# Swapping side chains in a minibinder against a DUF6883 domain-containing protein

The target was a DUF6883 domain-containing protein: MKLPNGHLADLGNKIEEYSLNLNHQAGKNKAILFASKLGITLENAELLKQALKEAAINEDVIIQKTNEYGTHYNMKFWLQTEVGESLILAAWIIRSGETFPRLTNCYPVKK

The minibinder started as: DKEKRKKQKKLLRKAIRRLKAEGIDDIENLFAIGEAKHLIEQINEIEEEGDDPNRKSDVEIDFDMFMEYLEEN

Modelled complex:
């Protein structure tokens, strides 16, 4: 199935503040992983953001669960860059009382 | 649920010990250790600051996502 209202997806602030931030103690190893596998850093963060926006519209999702917080979706999609390629695992939520998906997390995975 | 968060932290600590025993010079293992530590910090923040539903939801999603990652990778 497709992510409902994927054209309205909200990526939030985690990509720049955590996931690609080499100065964040907890996030630095994710930033290293993105840089090593895909060459994605804060300097070209728009590459990842644009890929996630396109994936939110075009890629398939599965419902992980539905609970009092909302409906939770998992997405896997391939991302290819000049440096390499990797499968990306992305998690989304449509919160109870809202109609659009929010990115909760993403990172490269092998499967 | 306080018992759920306690169980989640126990699983994350076990994962950290296992990943450290496998090696800390592998970028995937370093990432996984860092993500597990970050999740523990987020769960502790929920316990200290109270039950914001959005924070609880985000942590639950991130935990489920990370457990799937550990099982498959």
């Amino acid at each position: 199935m497709k992510l409902p209202n994927g054209h309205l997806a909200d990526l939030g602030n985690k990509i720049e503040e955590y996931s690609l931030n080499l100065n964040h103690q907890a996030g630095k190893n994710k930033a290293i992983l993105f840089a090593s596998k895909l060459g994605i850093t804060l300097e070209n963060a728009e590459l990842l953001k644009q890929a996630l926006k396109e994936a939110a519209i075009n890629e398939d999702v599965i419902i992980q669960k539905t609970n009092e917080y909302g409906t939770h979706y998992n997405m896997k999609f391939w991302l290819q860059t000049e440096v390499g390629e990797s499968l990306i695992l992305a998690a989304w939520i449509i919160r109870s009382g809202e109609t659009f998906p929010r990115l909760t997390n993403c990172y490269p995975v092998k499967k | 649920d306080k018992e759920k968060r306690k169980k989640q932290k126990k699983l994350l600590r076990k994962a950290i010990r296992r990943l450290k025993a496998e090696g800390i010079d592998d970028i995937e293992n370093l990432f996984a250790i860092g993500e597990a530590k970050h999740l523990i910090e987020q769960i502790n923040e929920i316990e200290e600051e109270g039950d914001d539903p959005n924070r609880k939801s985000d942590v639950e999603i991130d935990f489920d996502m990370f457990m799937e990652y550990l099982e498959e990778n």

Every structure and effect reported here came from computational prediction, and none was measured.

## E60V and I61L

In the starting binder, Glu60 formed a salt bridge with target Lys65 and a hydrogen bond with Asn67, while Ile61 lay against target His72, Ile93 and Thr104. Applied to this parent sequence, E60V and I61L were predicted to be binding-neutral and were not kept. Val60 gave up the polar links and Leu61 lost target Ile93, so those contacts may have been dispensable, unless the swaps offset each other.

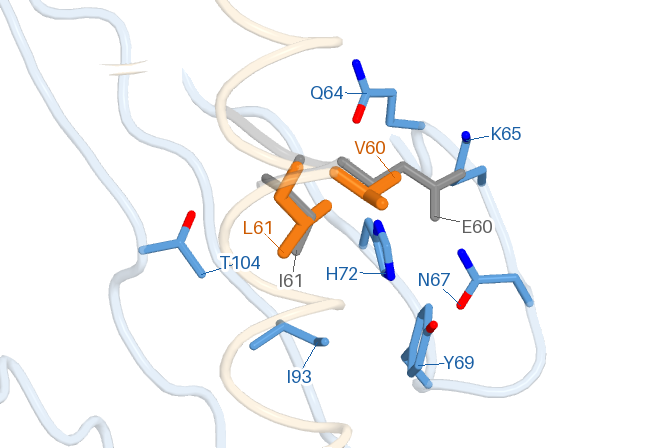
E60V and I61L, with old side chains in gray, new ones in orange, and target residues including Lys65, Asn67, His72 and Ile93 in blue. The close-ups each come from a single predicted structure, whose polar contacts are dashed; some don't hold up in repeat predictions, and the text doesn't count them.

## E60Q and D62Y

This mutant changed Glu60 along with Asp62, which paired with target Lys14 and touched Asn105. With E60Q and D62Y in place, the modelled engagement was worse than the parent's. Tyr62 hydrogen-bonded to the backbone of target Thr104, but neither position retained its salt bridge. Removing acids that faced lysines was a plausible cause.

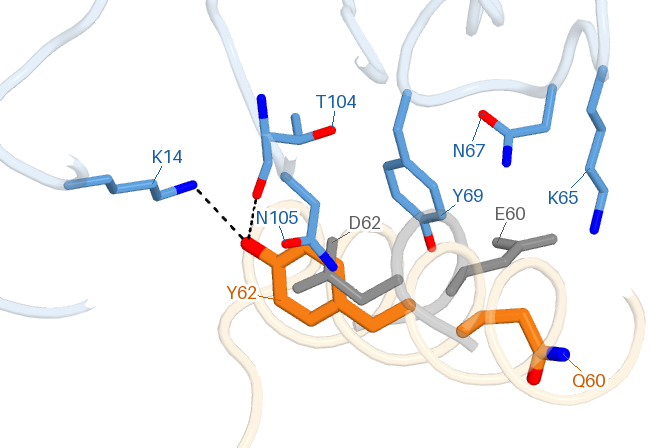
E60Q and D62Y beside target Lys14, Lys65, Thr104 and Asn105.

## N54D

Binder Asn54 rested against target Arg95. When N54D was put into the binder, predicted affinity held, and the parent sequence stayed unchanged. Asp54 added a salt bridge to that arginine, but the attraction may only have repaid the cost of drawing the charges out of water.

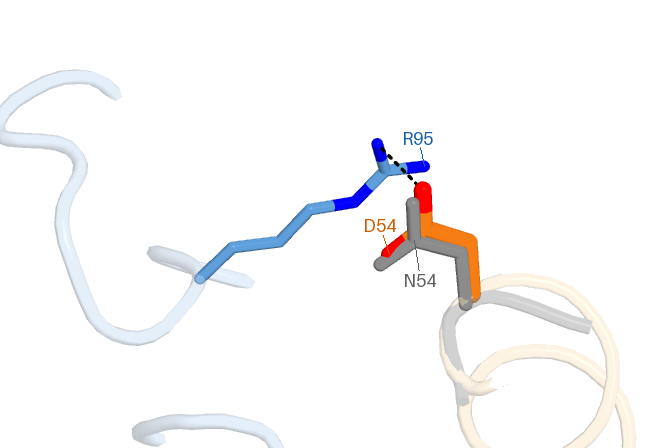
N54D next to target Arg95.

## F31M and F66R

Binder Phe31 nestled among target Asn29, Lys30, Leu33 and Tyr107, whereas Phe66 only grazed Tyr107. The F31M and F66R swaps severely compromised predicted affinity. The mutant could not be placed reliably on the target, leaving no contacts to interpret. Losing either ring, or adding a positive charge, might have been responsible.

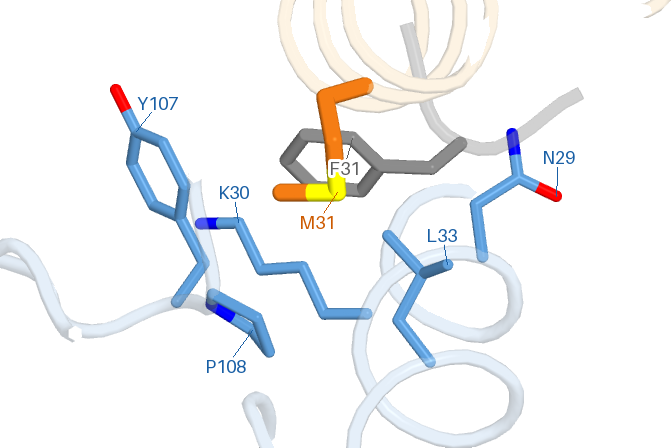
F31M with target Asn29, Lys30, Leu33 and Tyr107.

## I27E and S57G

Ile27, in the binder's second helix, touched target Ile32 and Leu33, and Ser57, in the third, touched target Tyr69. The computed outcome of I27E and S57G was an improvement in engagement, and this mutant became the parent sequence.

Glu27 kept the old packing and added a hydrogen bond to target Ser36, while Gly57 made little contact. Elsewhere, binder Glu28 and Asp58 gained salt bridges to target Lys110 and Arg95, respectively, and binder Asp62 hydrogen-bonded to target Thr104. The richer polar network probably helped, though neither swap could be credited alone.

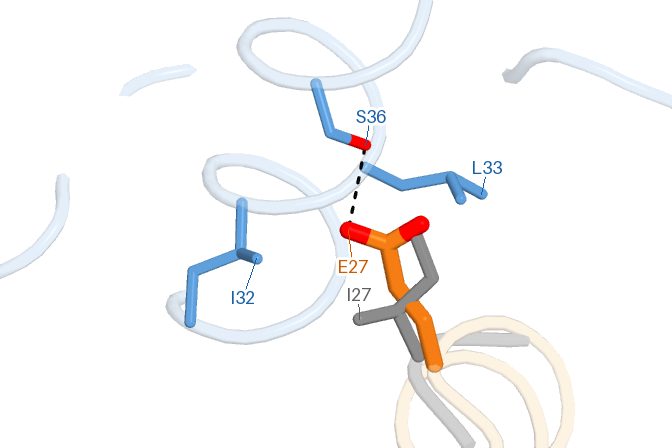
I27E near target Ile32, Leu33 and Ser36.

## E35Y and K56E

Binder Glu35 paired with target Lys30, hydrogen-bonded to Asn105 and touched Tyr107, while binder Lys56 leaned on target Tyr69. After E35Y and K56E, predicted affinity was far lower than the new parent's. Tyr35 kept the hydrogen bond but lost the salt bridge, and Glu56 hydrogen-bonded to target Tyr69. Binder Asp58 also lost its bridge to target Arg95. The missing charge pairs likely outweighed the gains.

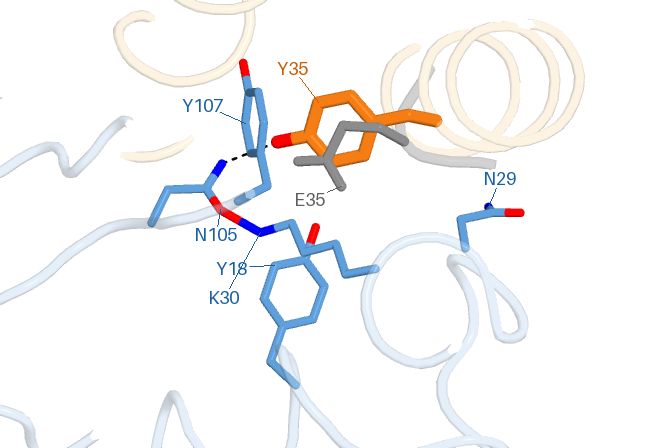
E35Y among target Tyr18, Lys30, Asn105 and Tyr107.

## E35L and F66Q

This mutant again replaced Glu35, the partner of target Lys30, together with the lightly engaged Phe66. Applied to the parent sequence, E35L and F66Q were predicted to disfavor binding strongly. No trustworthy bound arrangement emerged. Leucine could not supply the charge of glutamate, which was one possible explanation, but Phe66 might also have supported the binder's own fold.

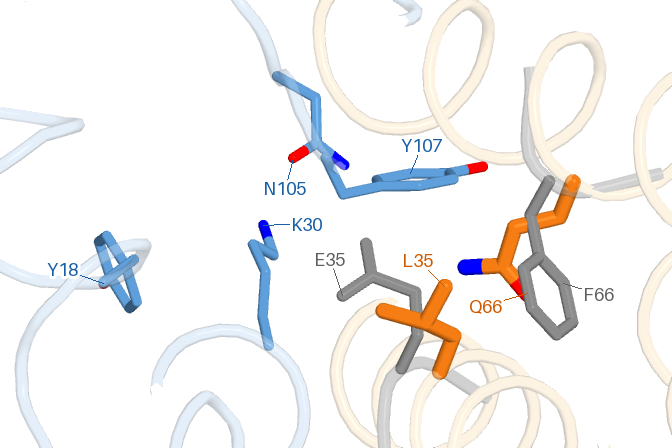
E35L and F66Q with target Tyr18, Lys30, Asn105 and Tyr107.

## E27Y and G34Y

Binder Glu27 contacted target Ile32, Leu33 and Ser36, and Gly34 sat just within reach of target Tyr18 and Ala26. With E27Y and G34Y in place, the target was engaged far less well in the prediction. Tyr27 retained only Ile32, Tyr34 merely brushed target Asn29, and binder His38 lost its packing against target Tyr18. A bulky ring in place of glycine may have nudged the helix away, although the swaps were not tested separately.

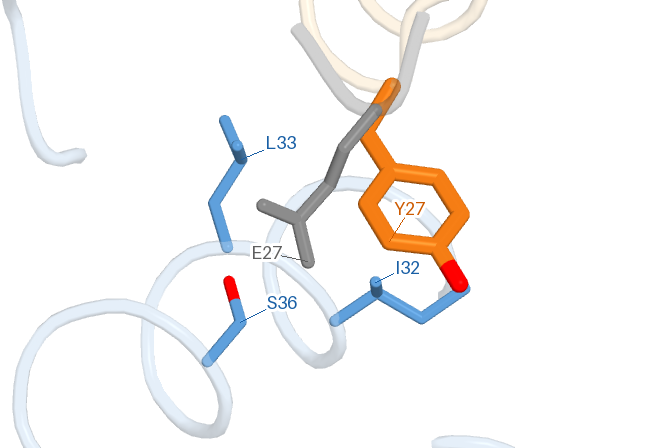
E27Y near target Ile32, Leu33 and Ser36.

## I61V

Binder Ile61 occupied the patch formed by target His72, Ile93 and Thr104. When I61V was introduced, predicted affinity rose, and the swap joined the parent sequence. Valine reached the same partners with one carbon fewer, and neighboring Glu60 now settled against target Tyr69 and His72. The smaller side chain, still branched at its beta carbon, probably let the helix sit more snugly.

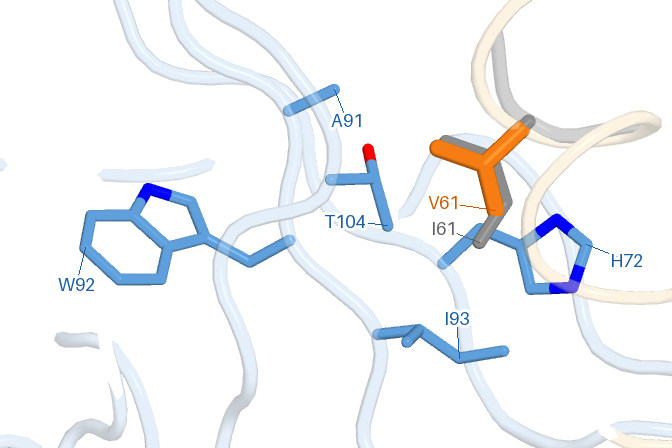
I61V facing target His72, Ile93 and Thr104.

## F31Y and F66Q

Binder Phe31 still lay among target Asn29, Lys30, Leu33 and Tyr107, with Phe66 at the edge of Tyr107. The F31Y and F66Q swaps sharply reduced computed affinity. Tyr31 lost Asn29, Gln66 found no stable partner, and binder Glu35 slipped off target Tyr107. The added hydroxyl may have fitted poorly, but every mutant lacking Phe66 fared badly, so that loss was an equally reasonable suspect.

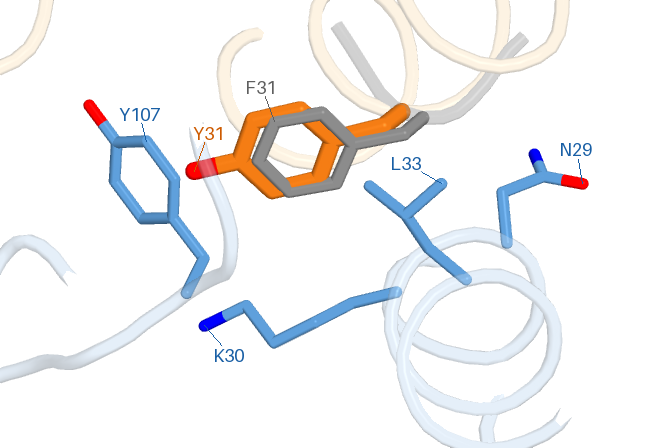
F31Y among target Asn29, Lys30, Leu33 and Tyr107.

## E28Y and K56M

Binder Glu28 formed salt bridges with target Lys37 and Lys110, and Lys56 lay against target Tyr69. The predicted outcome of E28Y and K56M was better engagement, and both swaps were carried forward.

Tyr28 stayed against those lysines and also reached target Leu33 and Val109, while binder Glu27 took over the bridge to Lys37. Met56 kept its contact with target Tyr69. Either swap could have helped by burying nonpolar surface, since lysine's long carbon stem suits an aromatic neighbor and methionine can cover a ring without carrying a charge.

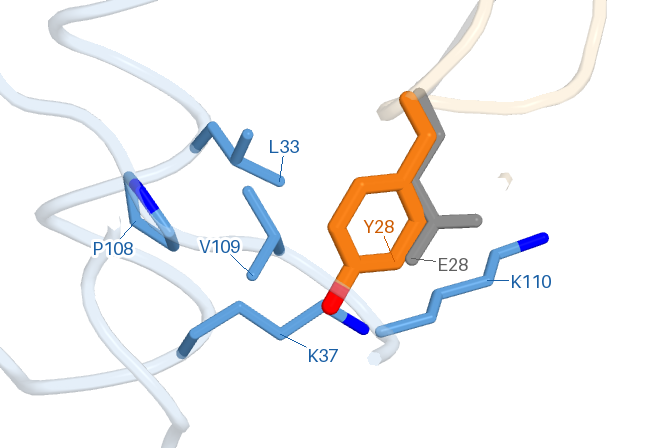
E28Y amid target Leu33, Lys37, Val109 and Lys110.

## N54D and M65L

Binder Asn54 touched target Arg95, and Met65 stretched across target strand residues Leu89 to Ala91 and Asn105 to Tyr107. After N54D and M65L, expected affinity was lower than the parent's. Asp54 again paired with Arg95, but Leu65 lost Asn105 and Cys106. Because N54D alone had been neutral in an earlier parent, the shorter reach of leucine was the likelier cause.

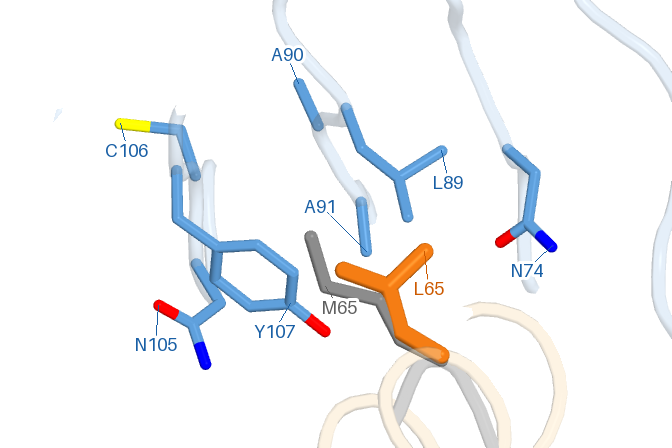
M65L over target Leu89, Ala91, Asn105, Cys106 and Tyr107.

## E72D

Binder Glu72 formed a salt bridge with target Lys76. Applied to the parent sequence, E72D left modelled binding about the same and was not adopted. Asp72 preserved the bridge, suggesting that this site could accommodate an acid of either length.

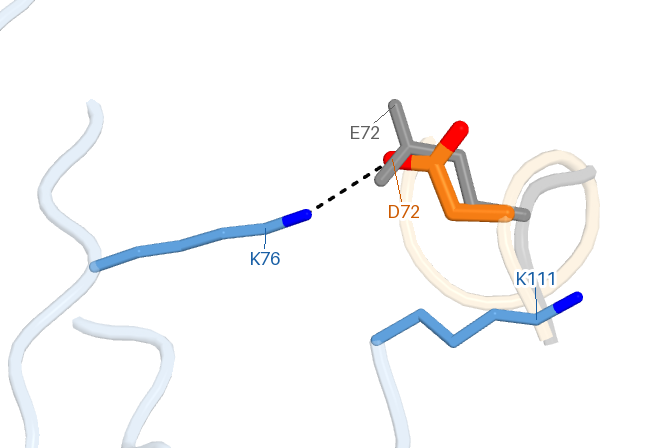
E72D near target Lys76 and Lys111.

## Y69E

The binder's own Tyr69 rested on target Tyr107 and Val109. With Y69E in place, predicted engagement was far poorer than the parent's. Glu69 touched target Leu89 and Val109 but not Tyr107, and binder Glu35, Val61 and Met65 lost packing against target Tyr107, Thr104 and Cys106, respectively. Putting a charge where a ring had covered a largely nonpolar patch apparently unsettled the wider interface.

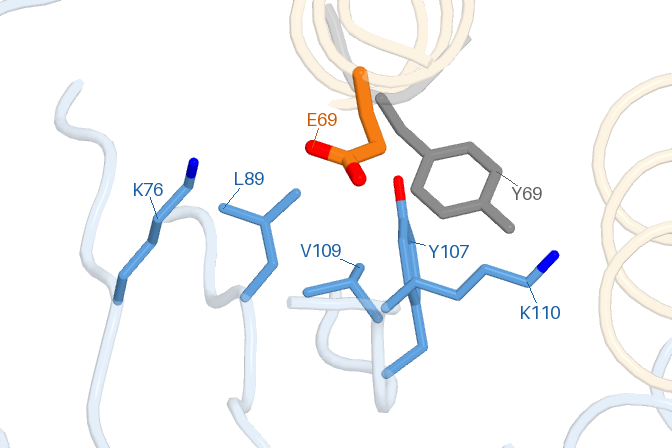
Y69E beside target Leu89, Tyr107 and Val109.

## E68I

Binder Glu68 hydrogen-bonded to target Asn74. When E68I was put into the binder, computed affinity held steady, and the parent sequence was retained. Ile68 only skimmed target Gln64 and Asn74, so the hydrogen bond had probably contributed little.

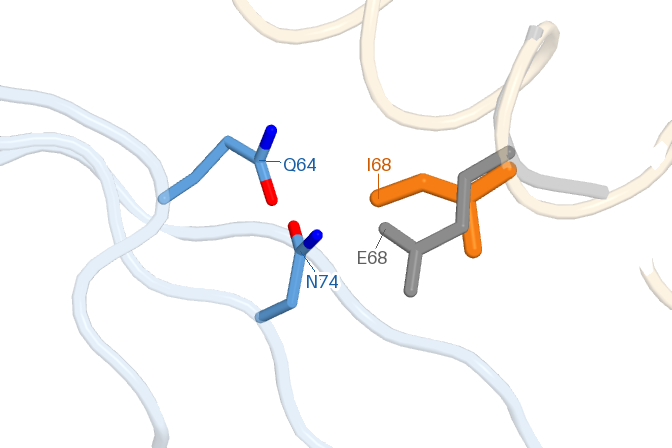
E68I near target Gln64 and Asn74.

## L30F and E60R

Binder Leu30 touched target Asn29, while Glu60 made polar links to target Lys65 and Asn67 and lay against target Tyr69 and His72. The L30F and E60R swaps compromised predicted affinity. Phe30 stayed on Asn29 and added a backbone hydrogen bond, whereas Arg60 kept only the His72 packing and brought a positive charge close to Lys65. Repulsion was a likely reason, as an earlier mutant had tolerated uncharged valine there.

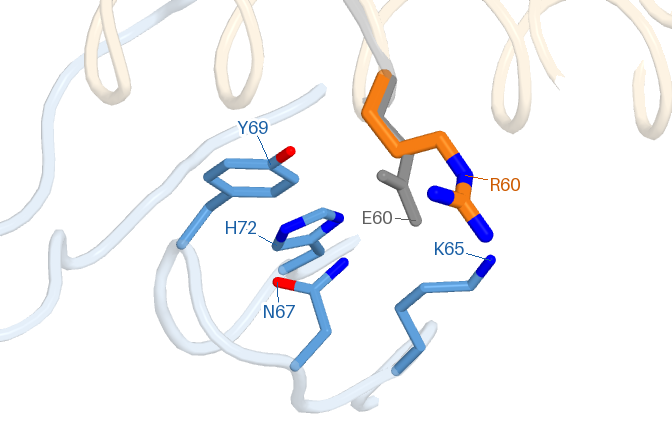
E60R with target Lys65, Asn67, Tyr69 and His72.

## The design with I27E, E28Y, K56M, S57G and I61V

The best design overall had a confidently modelled interface and was predicted to bind far better than the starting binder: DKEKRKKQKKLLRKAIRRLKAEGIDDEYNLFAIGEAKHLIEQINEIEEEGDDPNRMGDVEVDFDMFMEYLEEN

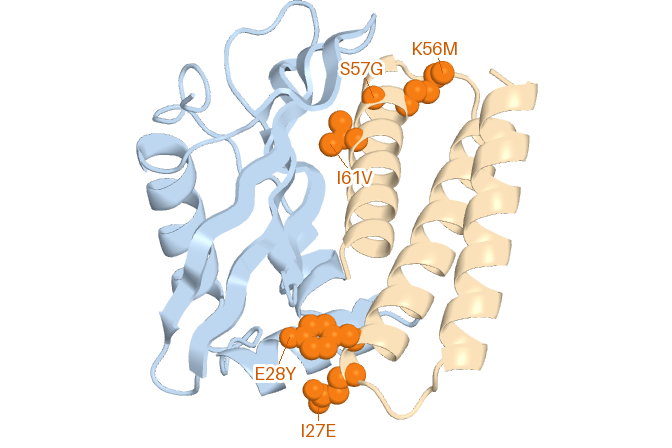
The whole final complex, with the target in pale blue, the binder in pale orange and the side chains changed from the start as orange spheres.

## What the predictions favored

The predictions favored nonpolar packing around target Tyr107, supplied by binder Phe31, a long, flexible Met65 and an aromatic Tyr69. Of these, only Tyr69 was tested alone. Nearby, a compact valine suited binder position 61. Tyr28 with Met56, and Glu27 with Gly57, were favored as pairs.

Around that packing, the preferred designs answered the target's positive charges with acids: binder Glu27 faced Lys37, Glu35 faced Lys30, Asp58 faced Arg95 and Asp62 faced Lys14. Not every polar link paid off, since adding one at binder position 54 or removing one at 68 changed little, and either acid served at 72.

The models argued against an acid at binder position 69. With less certainty, because the swaps came in pairs, they also argued against removing the acids at 35 and 62, placing tyrosines at 27 and 34, shortening Met65, making position 60 positive, or replacing Phe31 and Phe66, even though Phe66 hardly met the target.